The target is a barstar (barnase inhibitor) domain-containing protein from Streptomyces.

Target sequence: MESEVVTTKESWIPIKPWLHVVGPDAQMPTKSLLAQPGLTFTAWLIGSEMRDTDGVFQQFWDGFKLPDYFGWNFPALNDCLRDLSWIPANQYFLFIEEAHAVLHEHPEEMREFFDILSRVGAKWSYVKHPEGTEEARFQIILGCSKERLSNMTEILQD

Starting binder: MVEEKLERVAGFEGEDFERLVEDIEEVLEELEEEFGDDEEWEEVQQKLSDALILAQIGTSDAIIPEDKIRKYGEEVLEWYRRKKRE

The predicted pose of the binder on its target:
């Protein structure tokens, strides 16, 4: 029986329905992640440029085209990612490459950041999209080297 | 043939994402067969896999950072040319 479940490769690790850790040989489960009709928007951020909070906010500023009222702090980032009305789409993908480098020297801020992302993903799974669709999904894909998969998984599991 | 596919990835201008997917998939297979034991393979594989993810998204109605595809295509092409000179 063929199901909607797409076989994932050994390096695509689902932590939550909206949160994934992926290694260099991972293949996207396209049947499940690209099943939604309509426009998708992808932001691709570089974790090695997000070693402090200024870098985090700059990457999101550029990647998600954050609006002029963005306050350059975590509460503002949370508010913006829960809105996204300036980028109307049916699905959003956030890729962060080298995710192990994000706020690496700042573990409390790193924890706060990933908590925000997880809650944003949860919000977009259950709340109607501003365009009146039943849902728009926000998928978070965190890329790292094969040797770092275990550590990233531990960090993301509270 | 690998070099030509990599040149198309590095020069991608936002048309024919289906061909782009095919080119990247074929390059991944061919390079893994030849260089799968190379110490640099994981980094090259990751760049191509990342570009493939973007290309696959691009086959649907999507806004993607196409410059990332070109950047990785250029980096892998330069790597490939260096390996072939050795």
């Amino acid at each position: 029986m063929e199901s909607e479940v797409v076989t994932t490769k050994e390096s695509w690790i689902p932590i939550k329905p909206w949160l994934h850790v992926v290694g260099p040989d991972a293949q996207m489960p396209t049947k499940s992640l690209l099943a939604q009709p309509g426009l998708t928007f992808t932001a691709w951020l570089i974790g090695s440029e997000m070693r402090d909070t200024d870098g985090v906010f700059q990457q999101f500023w550029d990647g998600f085209k954050l609006p002029d009222y963005f306050g350059w702090n975590f509460p503002a980032l949370n508010d913006c990612l829960r809105d996204l009305s300036w980028i109307p789409a049916n699905q959003y993908f956030l890729f962060i490459e080298e995710a192990h480098a994000v706020l690496h020297e700042h573990p409390e801020e790193m924890r706060e950041f990933f908590d925000i992302l997880s809650r944003v993903g949860a919000k977009w799974s259950y709340v109607k999209h501003p365009e009146g669709t039943e849902e728009a999904r926000f998928q978070i894909i965190l890329g790292c080297s094969k040797e770092r998969l275990s550590n990233m998984t531990e960090i993301l599991q509270d | 043939m690998v070099e030509e596919k990599l040149e198309r990835v590095a020069g991608f201008e936002g048309e024919d994402f289906e061909r782009l997917v095919e080119d990247i998939e074929e390059v991944l297979e061919e390079l893994e067969e030849e260089f799968g034991d190379d110490e640099e393979w994981e980094e090259v594989q990751q760049k191509l896999s990342d570009a493939l993810i973007l290309a696959q998204i691009g086959t649907s109605d999507a806004i993607i950072p196409e410059d990332k595809i070109r950047k990785y295509g250029e980096e892998v092409l330069e790597w490939y040319r260096r390996k072939k000179r050795e």

Every structure and binding effect here is a computed estimate that awaits confirmation by experiment.

## Mutant 1: position 45

We begin with Q to I at position 45, in the binder's third helix, where glutamine rests against the target's P24 and D25. The predicted effect is much weaker binding, so the starting design remains our template, the best design so far. No reliable bound structure emerges. A branched, oily side chain may suit this partly polar target loop poorly.

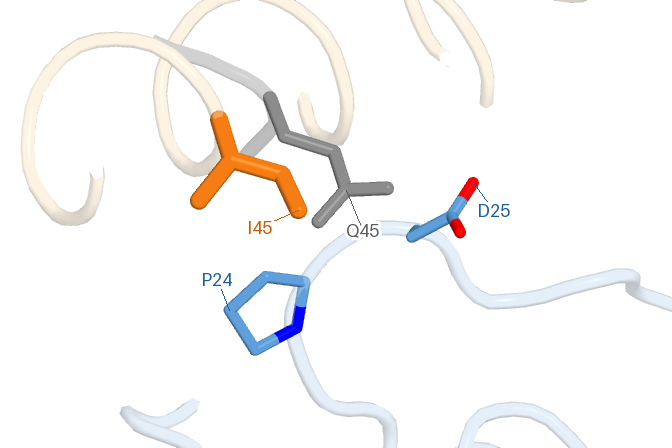
Q to I at position 45 beside target P24 and D25, with the old side chain gray, the new one orange and target residues blue. Each close-up shows one of several predicted models, with close polar atoms joined by dashes; only those that persist from model to model count as bonds in the text.

## Mutant 2: positions 54 and 63

L to Y at position 54 changes a helix residue touching target W44. I to N at position 63 changes a loop residue that lies against target L39 and F41 and pairs backbones with T40 and T42. With both, the binder is expected to bind far less tightly. Its placement is uncertain, but crowding at 54 or lost hydrophobic contact at 63 could be responsible.

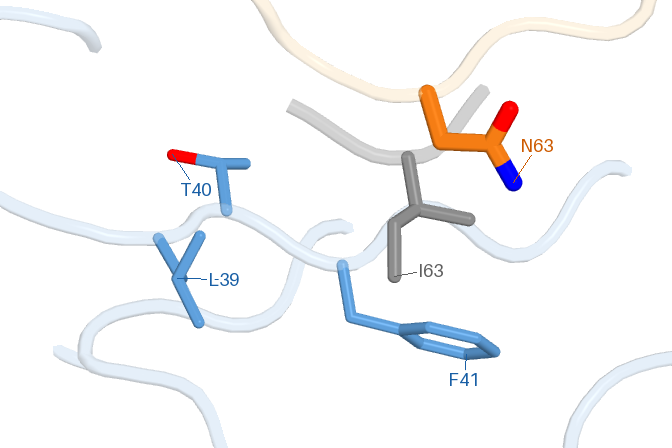
I to N at position 63, with target L39, T40 and F41.

## Mutant 3: positions 45 and 54

Q to R at position 45 and L to I at position 54 alter contacts with the target's P24–D25 loop and W44, respectively. Predicted affinity drops sharply. Without a dependable model of the complex, neither mutation can be singled out.

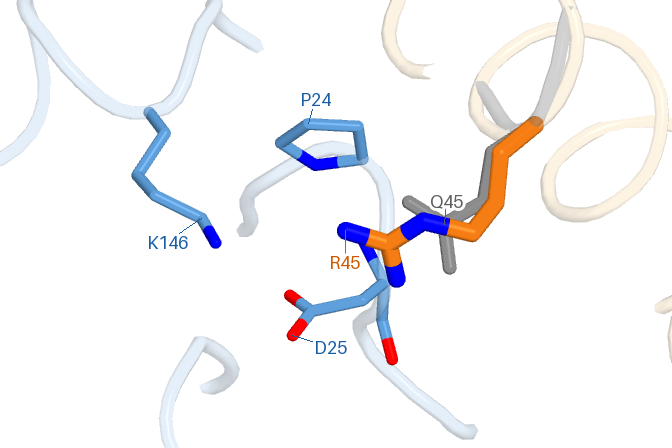
Q to R at position 45, overlaid on the template's pose near target P24, D25 and K146.

## Mutant 4: positions 42 and 64

E to W at position 42 replaces a helix residue that touches target P24 and hydrogen-bonds to the K146 backbone. I to N at position 64 replaces a loop residue that only grazes target T42. The result is a large predicted loss of affinity. No convincing complex forms, perhaps partly because tryptophan cannot reproduce glutamate's hydrogen bond.

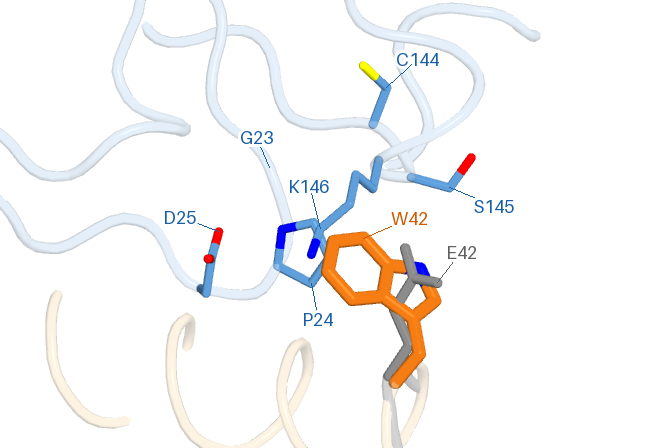
E to W at position 42, overlaid on the template's pose near target P24 and K146.

## Mutant 5: positions 56 and 64

Q to G at position 56 removes a side chain touching target T30, while I to S at position 64 changes the light contact with target T42. Predicted binding heads steeply downward. The bound arrangement is unresolved, though glycine's flexibility could loosen the third helix.

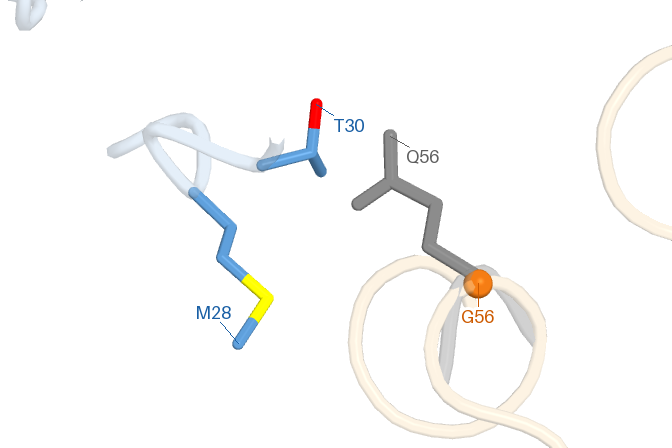
Q to G at position 56, overlaid on the template's pose near target M28 and T30.

## Mutant 6: positions 46 and 49

Next come Q to I at position 46 and S to F at position 49, both in the third helix. The glutamine touches target P24 and hydrogen-bonds to the C144 backbone; the serine bonds to the P24 backbone. The expected effect is far weaker binding. There is no trustworthy structure to inspect, but neither new side chain can hydrogen-bond, and phenylalanine may not fit.

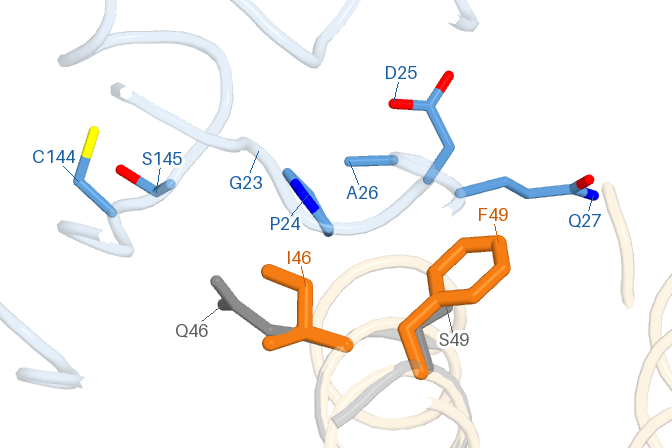
Q to I at position 46 and S to F at position 49, overlaid on the template's pose near target P24 and C144.

## Mutant 7: position 46

Q to R at position 46 changes that same neighbor of target P24 and C144. With arginine, the binder is expected to bind more tightly, and this becomes the template. R46 still touches P24 but loses the hydrogen bond, so the contacts don't explain the gain. Attraction to the target's nearby E98 is one possibility.

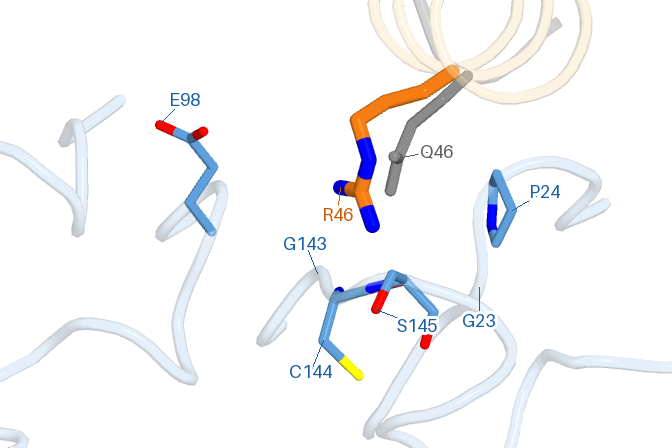
Q to R at position 46, with target P24, E98 and C144.

## Mutant 8: positions 61 and 68

D to N at position 61 alters a loop residue that touches target L39 and pairs backbones with T40. K to Y at position 68, in the fourth helix, replaces a lysine that leans on target W44 and forms a salt bridge with E97. Computed affinity decreases greatly, and the binder finds no clear seat. Losing the positive charge may contribute, although the two mutations cannot be separated.

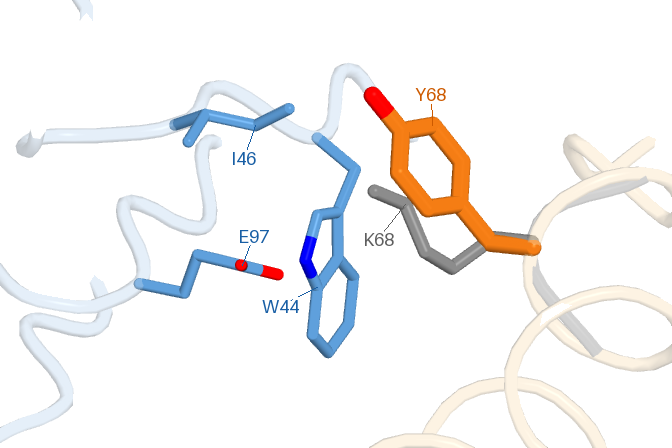
K to Y at position 68, overlaid on the template's pose near target W44, I46 and E97.

## Mutant 9: position 45

Q to W at position 45 revisits the glutamine against target P24 and D25. It brings a heavy predicted loss of affinity. Tryptophan contacts target D25 and Q27, and although some contacts appear elsewhere, binder E42 and S49 lose their hydrogen bonds to the target backbone. Together with the isoleucine and, less directly, arginine results, this suggests the site favors a modest, neutral, polar side chain.

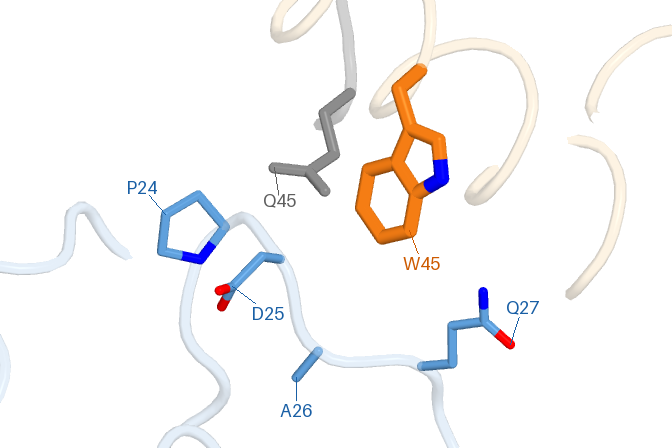
Q to W at position 45, with target P24, D25 and Q27.

## Mutant 10: positions 50 and 60

D to S at position 50 replaces a third-helix acid lying against target W44 and F95, close to the similarly charged E97. S to Q at position 60 changes a loop residue with no lasting target contact. Predicted binding moves upward, and both mutations join the template.

S50 keeps the W44 contact and Q60 reaches target L34, though binder K68 loses its salt bridge. Less charge repulsion, the added loop contact, or both could explain the gain.

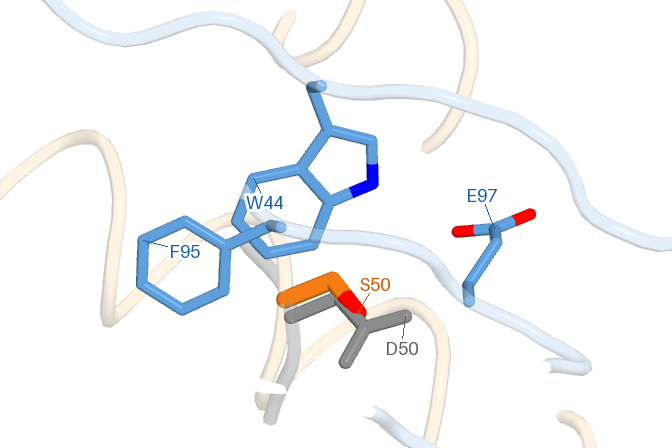
D to S at position 50, with target W44, F95 and E97.

## Mutant 11: positions 54 and 72

L to I at position 54 returns, now with Y to K at position 72 in the fourth helix. The leucine touches target W44, and the tyrosine hydrogen-bonds to target E97. The modelled effect is stronger binding, so both carry forward.

I54 spans target W44 and F95, while K72 lies along W44 and forms a salt bridge with E97. Binder R46 shifts from P24 toward the target's acidic pair, bridging to E98. Better charge matching and packing may both help. Isoleucine's presence here also hints that arginine was the trouble in mutant 3, although the template differs.

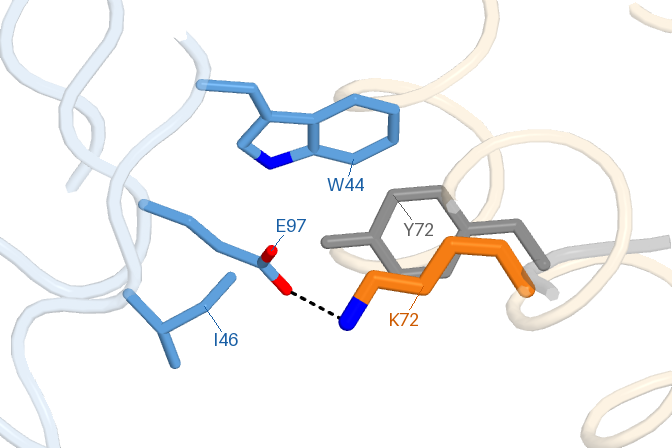
Y to K at position 72, with target W44, I46 and E97.

## Mutant 12: position 53

I to K at position 53 changes a third-helix residue nestled against target W12, M28 and F95. With lysine, the binder is expected to bind much less tightly. K53 trades W12 for target V22 and hydrogen-bonds to the G23 and P24 backbone, while binder E42 loses its hold on P24 and K146. The new bonds probably cannot repay the cost of putting a charge in a hydrophobic patch.

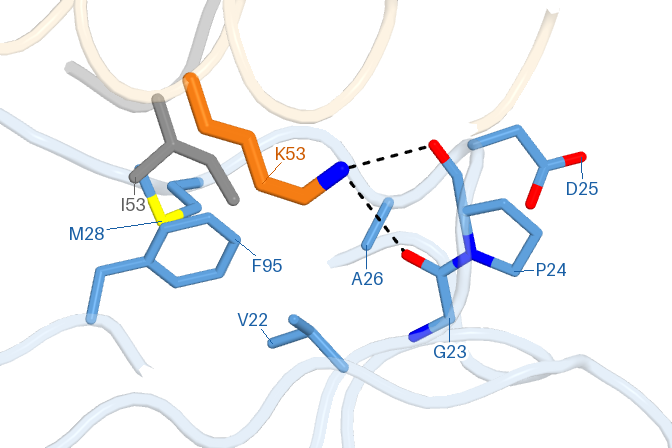
I to K at position 53, with target V22, G23, P24, M28 and F95.

## Mutant 13: positions 65 and 68

P to I at position 65 and K to Q at position 68 replace two residues touching target W44; the lysine also hydrogen-bonds to its backbone. Predicted affinity falls a long way. I65 makes no consistent contact, and Q68 touches W44 without the bond. Proline's loop rigidity, lysine's reach, or both may be missed.

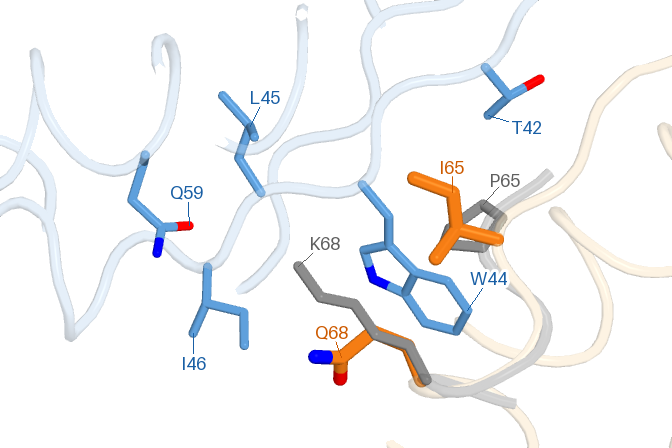
P to I at position 65 and K to Q at position 68, with target T42 and W44.

## Mutant 14: positions 42 and 68

E to S at position 42 and K to D at position 68 shorten side chains that hydrogen-bond to the target backbone at K146 and W44, respectively. The computed outcome is a large affinity loss. S42 loses steady contact, and D68 still touches W44 but without the bond. Both may be too short, and aspartate adds negative charge facing a partly acidic surface.

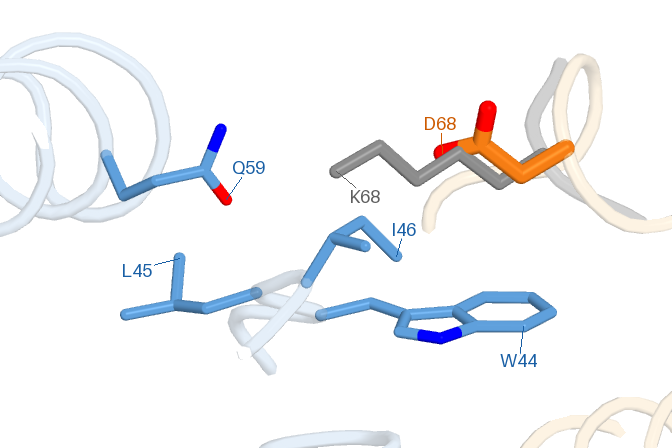
K to D at position 68, with target W44, L45, I46 and Q59.

## Mutant 15: position 54

I to K at position 54 replaces the isoleucine against target W44 and F95. Predicted binding turns sharply downward. K54 keeps W44 and gains a salt bridge to target E97, but leaves F95, and binder S50 loses contact with both rings. Hydrophobic packing seems to matter more here than another charge pair.

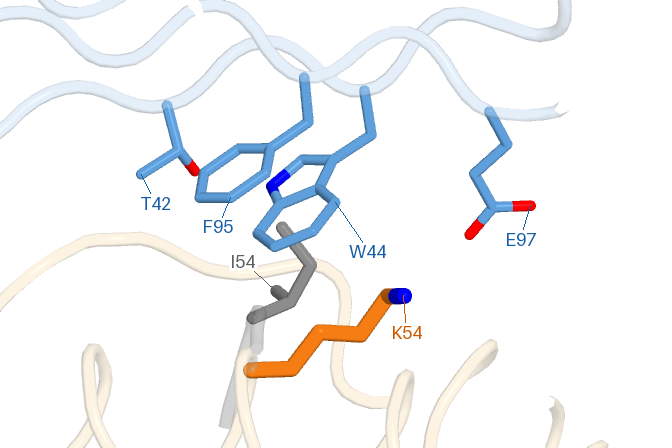
I to K at position 54, with target W44, F95 and E97.

## What this target wants

The best design is mutant 11, predicted to bind far better than the start, with a confidently modelled interface. It carries R46, S50, I54, Q60 and K72.

Final binder: MVEEKLERVAGFEGEDFERLVEDIEEVLEELEEEFGDDEEWEEVQRKLSSALIIAQIGTQDAIIPEDKIRKKGEEVLEWYRRKKRE

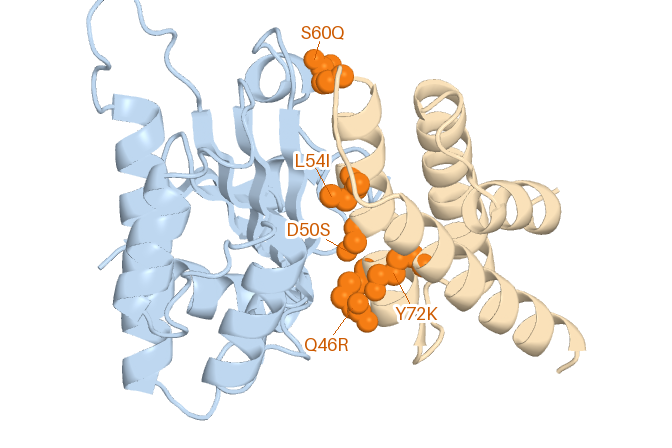
The final complex, with the target pale blue, the binder pale orange and side chains that differ from the start as orange spheres.

The predictions favor a hydrophobic center, with binder I53, I54 and I57 covering target W12, M28, W44, F93 and F95. Beside it, they favor long, positive side chains at 46 and 72 facing target E97 and E98, and a small, neutral one at 50.

At the edges, binder E42, S49 and K68 hydrogen-bond to the target backbone, Q45 fits against target P24 and D25, and Q56 meets target M28 and T30. In the binder's loop, D61 and I63 pair with the target strand at T40 and T42, while Q60 reaches target L34 and P65 rests on W44. Many of these positions change only in pairs, and 57 never changes, so their individual importance is less certain.

The predictions argue against lysine at 53 or 54, even when it gains polar bonds, and against hydrophobic replacements at 45. More tentatively, they discourage acids facing target E97 and swaps that give up the backbone hydrogen bonds made from 42, 49 and 68.